# Designing a nanobody against TusB

The target is the sulfurtransferase complex subunit TusB from Marinospirillum: MASLHQLNAQHKLANCLKLLAKTDSLVLIEAAVALAVQADFLQQLPQGVSVFALSSDLQARGLLNNCSPAIQPLSDAEWVAASLEADRVCSW

The starting nanobody, numbered sequentially rather than by an antibody scheme: QVQLQESGGGLVQAGGSLRVSCAASGRTSSIGAMAWFRQAPGKEREFLAAMTRSGITGYGDSVRGRFTISRDYAKNSVDLQLDGLRPEDTAVYYCAADKLGLLSDREQLYQYWGQGTQVTVSS

Predicted starting complex, target first:
């Protein structure tokens, strides 16, 4: 069973990491998208976690062009689809 | 880790049919969707079809009703039936998987890829 974690603020990352399993996915939304442009962010995650960021939030903050190549931007429609297909959604 | 292995490629005459299969192994519980792409020499990868874990399917425009995606639940494999093959269908056929269960034609959303299987259609 894989969970989809949604993180909306950078300061919540530490608590999210306590529950984030290797098979889970992490979607950065709202203010948390700033993590997508930080060089050391991915090193903090368990190996195997896939990381995404909401494209509309990246664009609103002027970060879309600076997003790490290991983090794929998602459209709003893709984010909704992922939430519907996930076994569990954990919002932070 | 998830490993994907394609099989079933080969040489077929125009108008013929072929079935390609994608077997998944490893931590397969993390797979949300499986998809088929193809790449002819000198061209970009092209989306063909995808299927979510829940069984929802999507097809690319290039298949035009000729290709059918299906699942073998016992083998946890996803197959693509290729009918009405033409020389233009000659390509390496790739299996891919994502964690999110997207029916997406964006190859960058797929985290796992097989090595590909060659399909060659002779005139």
């Amino acid at each position: 069973m894989a969970s989809l974690h949604q993180l909306n603020a950078q300061h919540k990352l530490a608590n999210c990491l306590k529950l984030l399993a290797k098979t889970d996915s992490l979607v950065l939304i709202e203010a948390a998208v700033a993590l997508a442009v930080q060089a050391d962010f991915l090193q903090q995650l368990p190996q195997g976690v896939s990381v995404f960021a909401l494209s509309s939030d990246l664009q609103a903050r002027g970060l879309l062009n600076n997003c790490s190549p290991a983090i794929q931007p998602l459209s709003d429609a893709e984010w909704v689809a992922a939430s519907l297909e996930a076994d569990r959604v954990c919002s932070w | 880790q998830v490993q994907l292995q394609e099989s079933g490629g080969g040489l077929v005459q125009a108008g013929g049919s072929l079935r390609v299969s994608c077997a998944a192994s490893g931590r397969t519980s993390s797979i949300g969707a499986m998809a088929w792409f193809r790449q002819a020499p000198g061209k970009e990868r092209e989306f063909l079809a995808a299927m979510t874990r829940s069984g929802i399917t999507g097809y690319g425009d290039s298949v035009r009703g000729r290709f059918t995606i299906s699942r073998d639940y016992a083998k946890n494999s996803v197959d693509l039936q290729l009918d009405g093959l033409r020389p233009e269908d000659t390509a390496v056929y790739y299996c891919a998987a994502d964690k999110l269960g997207l029916l997406s034609d964006r190859e960058q959303l797929y985290q796992y890829w097989g090595q590909g299987t060659q399909v060659t259609v002779s005139s």

All structures and binding outcomes here are computed predictions, with no experiment behind them.

## 1. L100G and S104D

With the starting nanobody as the reference, what do L100G and S104D do to the interaction with TusB?

Result: They loosen the predicted interaction. Both lie in the binder's CDR3 loop, where one removes a hydrophobic side chain and the other adds a negative charge. Neither design can be placed reliably on the target, so contacts offer no explanation.

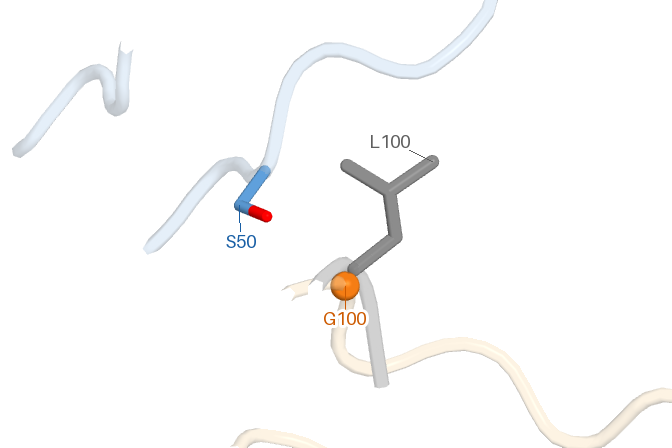
L100G near target Ser50, with the old binder laid onto the new pose, the old side chain gray, the new residue orange and the target blue. Each close-up shows one of several predicted models, with close polar atoms joined by dashes; some don't hold up in repeat predictions, and the text doesn't count them.

## 2. L102V and S104D

Would L102V with S104D be expected to raise or lower binding?

Result: Lower it, most likely. Again there is no dependable pose to interpret. Both variants so far share S104D, but its effect cannot be separated from those of its partners.

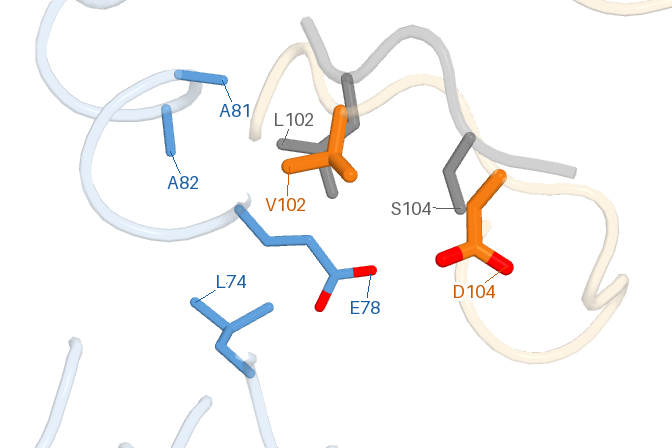
L102V and S104D with target Leu74, Glu78, Ala81 and Ala82.

## 3. L103V

Does L103V leave binding unchanged?

Result: No, predicted binding goes up greatly, and this variant becomes the reference. The nanobody now has a well-defined pose, yet its Val103 makes no consistent contact with TusB. The smaller, branched side chain may help CDR3 take a suitable shape, though the contacts do not establish this.

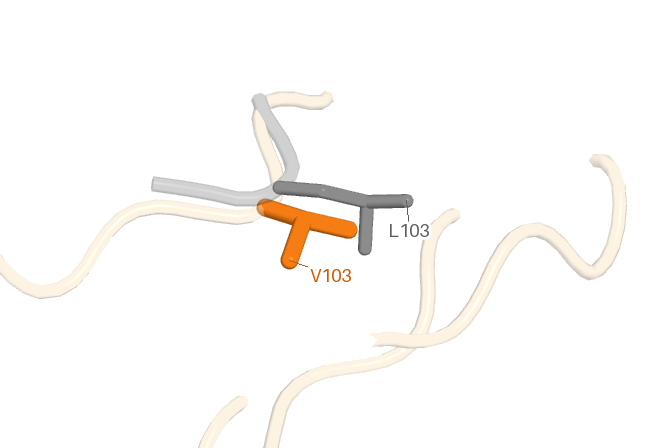
L103V, with no target residue near enough to draw.

## 4. S29F and D98L

True or false: the variant with S29F and D98L binds less tightly than the reference.

Result: False; it is predicted to bind more tightly, and both changes are kept. In CDR1, Ser29 hydrogen-bonds to the backbone of target Met1, whereas Phe29 rests against target Met1 and Thr23. In CDR3, Asp98 has no stable partner on TusB, whereas Leu98 meets target Phe52.

Elsewhere, binder Thr52 and Gln111 gain hydrogen bonds to target Glu85 and Ser50 respectively, while binder Leu102 loses contact with target Ala81 and Ala82. The new nonpolar contacts may explain the gain, but neither change can be credited alone.

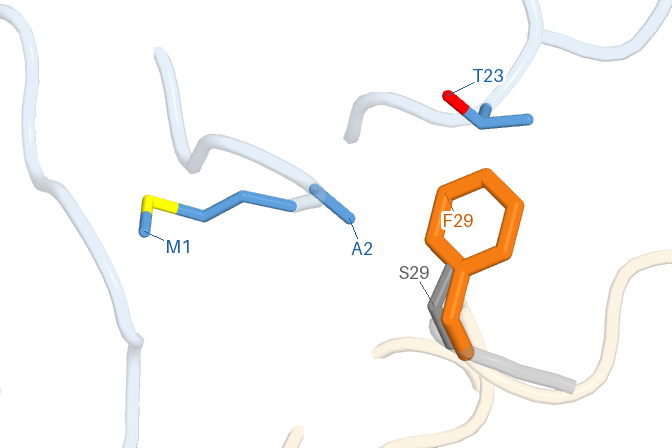
S29F with target Met1, Ala2 and Thr23.

## 5. S30K

What does S30K do to the interaction?

Result: It loosens the modelled interaction considerably. Like the serine, Lys30 lies against target Thr23, but nearby binder Arg27 loses its contact with that residue. Arg27 is already close to target Lys22, so another positive charge in CDR1 may be poorly tolerated.

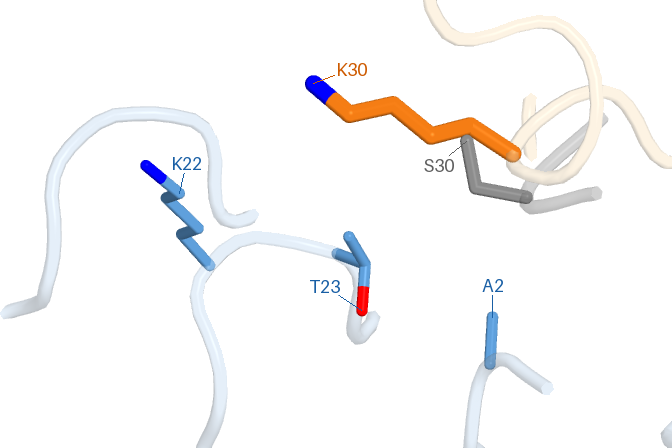
S30K with target Ala2, Lys22 and Thr23.

## 6. I56K

Relative to the reference, should I56K raise or lower binding?

Result: Neither; predicted binding stays about the same, and the change is not kept. Either side chain at this CDR2 position only grazes target Glu85. Lysine forms no salt bridge with it despite the opposite charges.

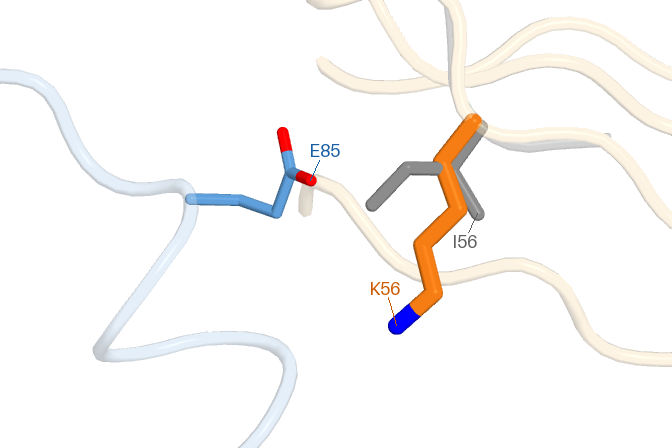
I56K with target Glu85.

## 7. L102K and R106H

Do L102K and R106H leave binding unchanged?

Result: No, predicted binding drops sharply. In the reference, binder Leu102 and Arg106 both press against Glu78 on a target helix. Arg106 also forms a salt bridge with it and a hydrogen bond to the backbone of target Pro73.

The variant has no reliable pose. Histidine, shorter and mostly neutral, probably cannot replace arginine's bonds, and lysine puts a charge where a nonpolar side chain sat. Either change could be responsible.

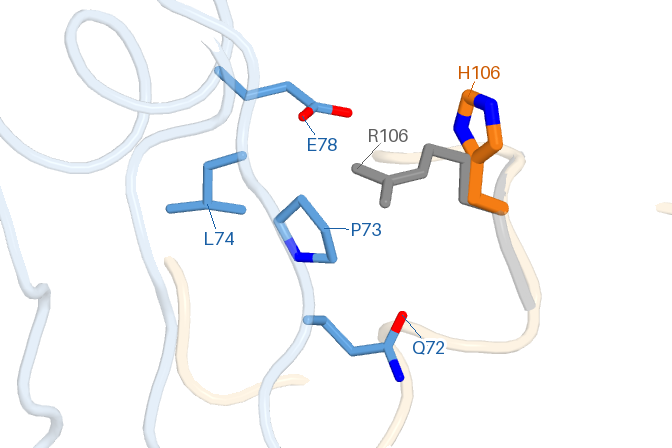
R106H laid onto the reference pose, with target Gln72, Pro73, Leu74 and Glu78.

## 8. L102K and Q108N

True or false: L102K with Q108N makes the nanobody bind less tightly.

Result: True, it is predicted to bind far less tightly. In the reference, binder Leu102 sits against target Glu78 and binder Gln108 only brushes target Gln72; the variant's placement is uncertain. Since Gln108 makes so little contact and L102K also appears in variant 7, lysine is the likelier cause, though it is not tested alone.

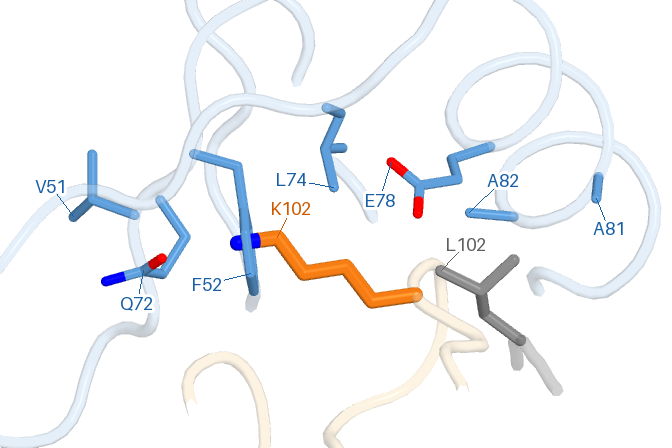
L102K laid onto the reference pose, with target residues including Phe52, Glu78, Ala81 and Ala82.

## 9. R53K

How does R53K affect the interaction?

Result: The predicted interaction holds about steady, and the reference stays. In CDR2, Arg53 hardly reaches target Asp87, while Lys53 forms a salt bridge with it. The new pair brings no clear benefit, perhaps because its attraction is offset by the cost of displacing water from the charges.

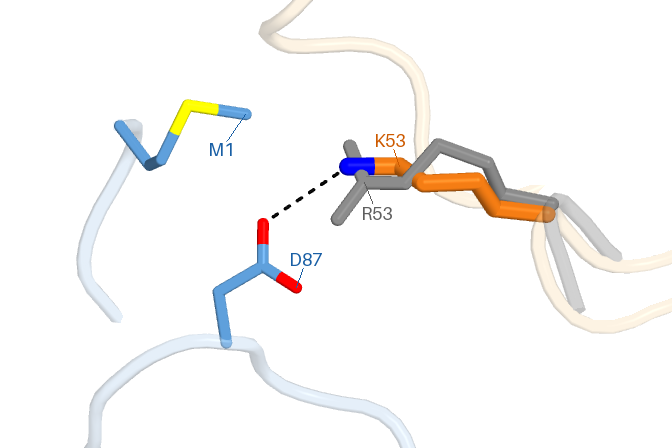
R53K with target Met1 and Asp87.

## 10. L98Y

Would L98Y be expected to strengthen or weaken binding?

Result: It is expected to weaken binding greatly. Binder Leu98 contacts target Phe52, and with tyrosine the nanobody has no convincing pose. Aromatic rings can pair well, but this position may lack room for a large, rigid side chain.

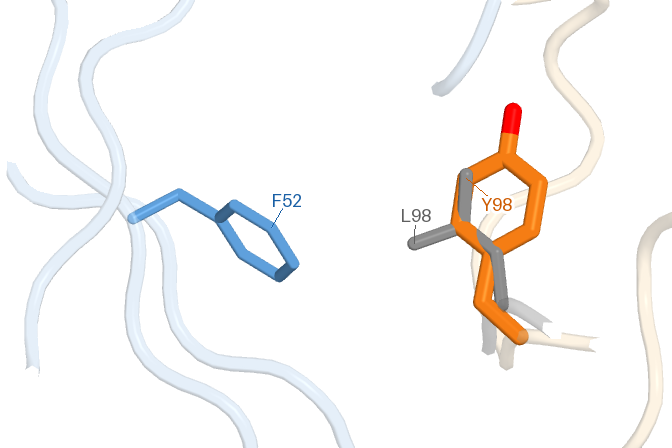
L98Y with target Phe52.

## 11. T52I and L109Y

Is binding unchanged after T52I and L109Y?

Result: No, computed binding falls steeply. In the reference, binder Thr52 hydrogen-bonds to target Glu85, and binder Leu109 lies against target Phe52 and Gln72. The variant cannot be placed with confidence. Isoleucine lacks the hydroxyl for that bond, and tyrosine may crowd the target's strands, but the effects cannot be separated.

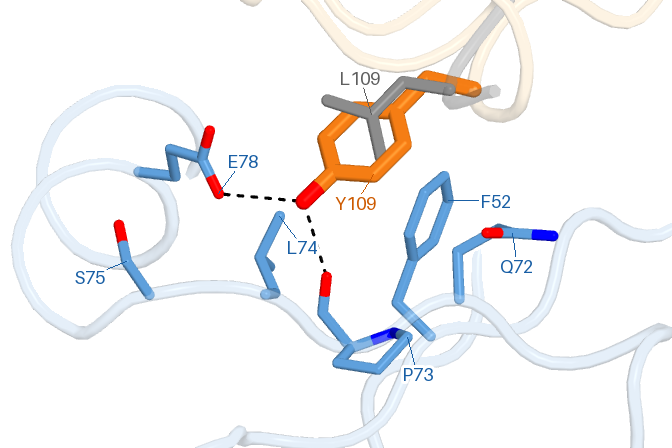
L109Y with target residues including Phe52, Gln72 and Leu74.

## 12. L100Q

True or false: the L100Q variant binds less tightly than the reference.

Result: True, and the predicted loss is large. Binder Leu100 nestles against target Phe52, Leu74 and Ala82, a hydrophobic patch where strands meet a helix. Glutamine is similar in size but polar, and it leaves no trustworthy pose. Burying its amide among these nonpolar side chains is probably costly.

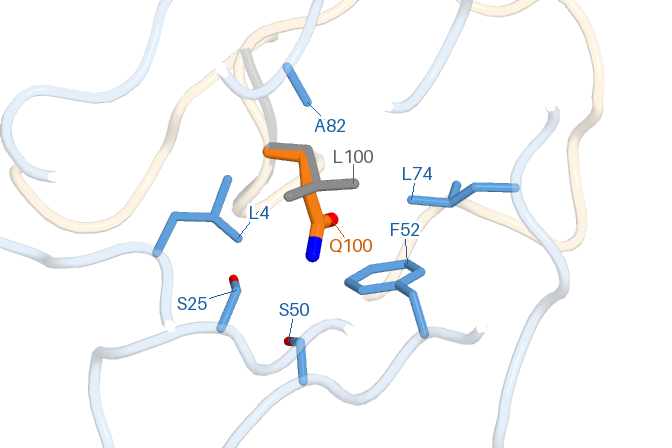
L100Q laid onto the reference pose, with target residues including Phe52, Leu74 and Ala82.

## 13. R27L and L102A

What do R27L and L102A do to the interaction?

Result: They loosen the predicted interaction. Replacing binder Arg27 removes a like charge near target Lys22, but leucine keeps little of the contact with target Thr23. Binder Ala102 still touches target Glu78, although binder Arg106 stops packing against that residue.

Binder Ser54 and Ser104 gain hydrogen bonds to target Glu85 and Glu78 respectively, and binder Lys99 settles against target Ser50. Poorer packing with the shorter side chains may outweigh these additions, though neither change is isolated.

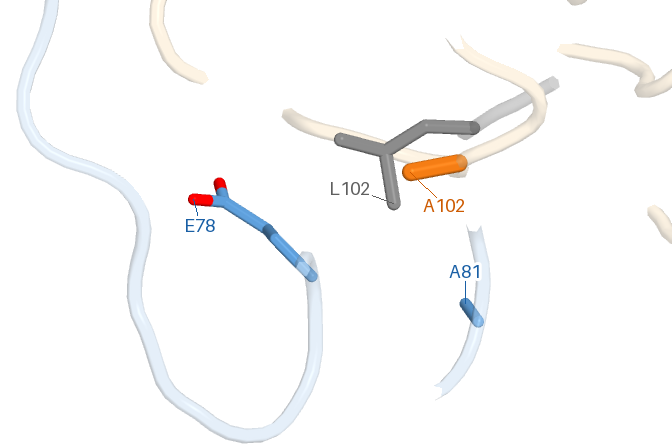
L102A with target Glu78 and Ala81.

## 14. L98N

Relative to the reference, would L98N raise or lower binding?

Result: It is predicted to raise binding, and this variant becomes the reference. Asn98 gives up leucine's contact with target Phe52 and has no lasting target contact of its own. However, binder Leu102 regains target Ala81 and Ala82, and binder Lys99 gains a hydrogen bond to target Ser50 while losing one to the backbone of target Lys22. Binder Leu109 loses target Gln72, and binder Gln111 its bond to target Ser50.

The benefit therefore seems indirect: a compact, neutral residue may let CDR3 sit better against the helix.

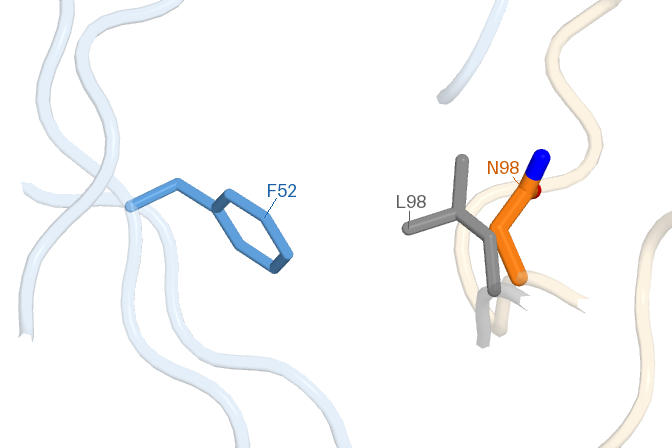
L98N with target Phe52.

## 15. S104Y and R106F

Do S104Y and R106F leave binding as it is?

Result: No, predicted binding goes down a long way. In the reference, binder Ser104 only skims target Glu78, while binder Arg106 bonds to target Glu78 and the Pro73 backbone. The variant has no clear pose. Phenylalanine cannot supply arginine's salt bridge or side-chain hydrogen bonds, although the bulk of Tyr104 may also contribute.

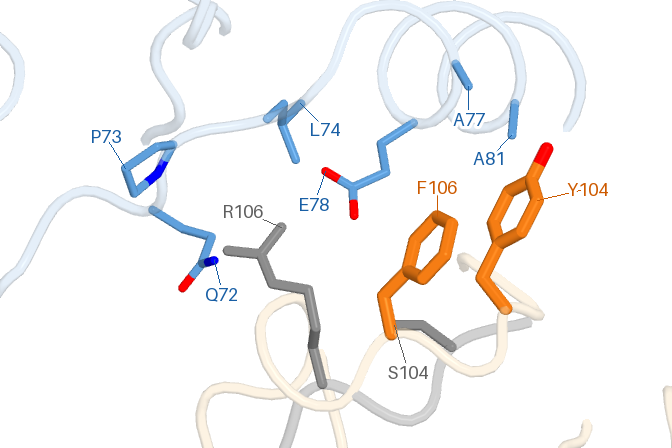
S104Y and R106F with target residues including Pro73, Ala77 and Glu78.

## 16. L109V

True or false: the L109V variant binds less tightly than the reference.

Result: True, modelled binding is much weaker. Binder Leu109 reaches target Phe52, whereas valine loses that contact and only brushes target Glu78. Binder Arg53 gains a salt bridge with target Asp87, which does not compensate. Valine is probably too short to cover the ring.

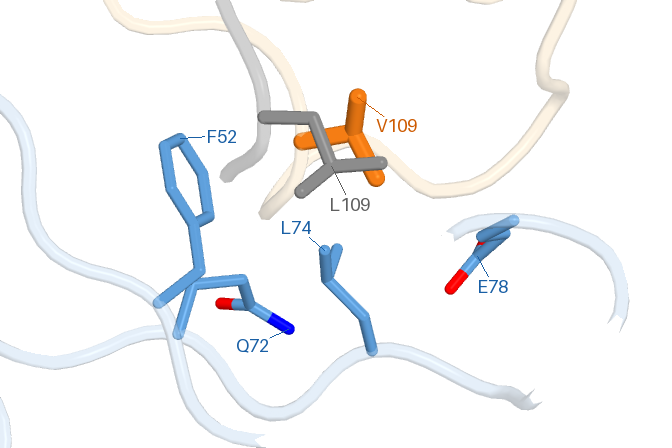
L109V with target Phe52, Gln72, Leu74 and Glu78.

## What TusB wants from a binder

The best design is variant 14, which differs from the start by S29F, D98N and L103V and is predicted to bind far better.

Its sequence: QVQLQESGGGLVQAGGSLRVSCAASGRTFSIGAMAWFRQAPGKEREFLAAMTRSGITGYGDSVRGRFTISRDYAKNSVDLQLDGLRPEDTAVYYCAANKLGLVSDREQLYQYWGQGTQVTVSS

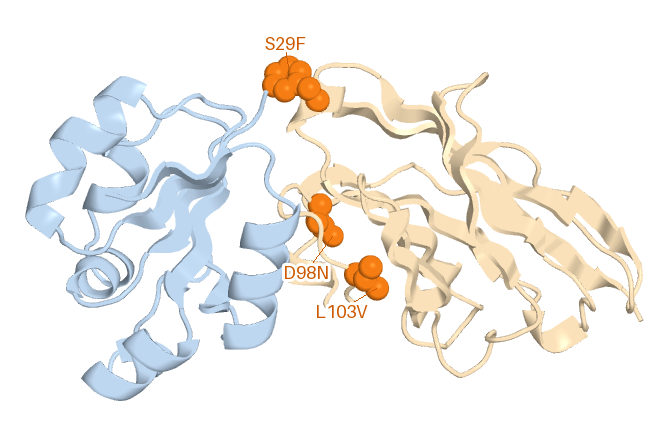
The final complex, with TusB pale blue, the nanobody pale orange and side chains that differ from the start as orange spheres.

The predictions favor a CDR3 that covers the target's hydrophobic patch with leucines. Binder Leu100 meets target Phe52, Leu74 and Ala82, and binder Leu109 also meets Phe52; single changes support both. They also favor binder Leu102 along the helix and binder Arg106 at target Glu78 and Pro73, though that evidence comes from paired changes. Binder Val103 and Asn98 are preferred even without steady target contacts, perhaps for the loop shape they allow.

Around this core, binder Arg27, Phe29 and Ser30 gather on target Thr23, binder Thr52 and Ser54 hydrogen-bond to target Glu85, and binder Lys99 bonds to target Ser50 and the Gly48 backbone.

On the binder, the predictions disfavor a polar amide at 100, shortening to valine at 109, a bulky tyrosine at 98, and lysine at 30 and probably 102. An added salt bridge to target Asp87 brings no evident gain, so preserving the nonpolar core comes first.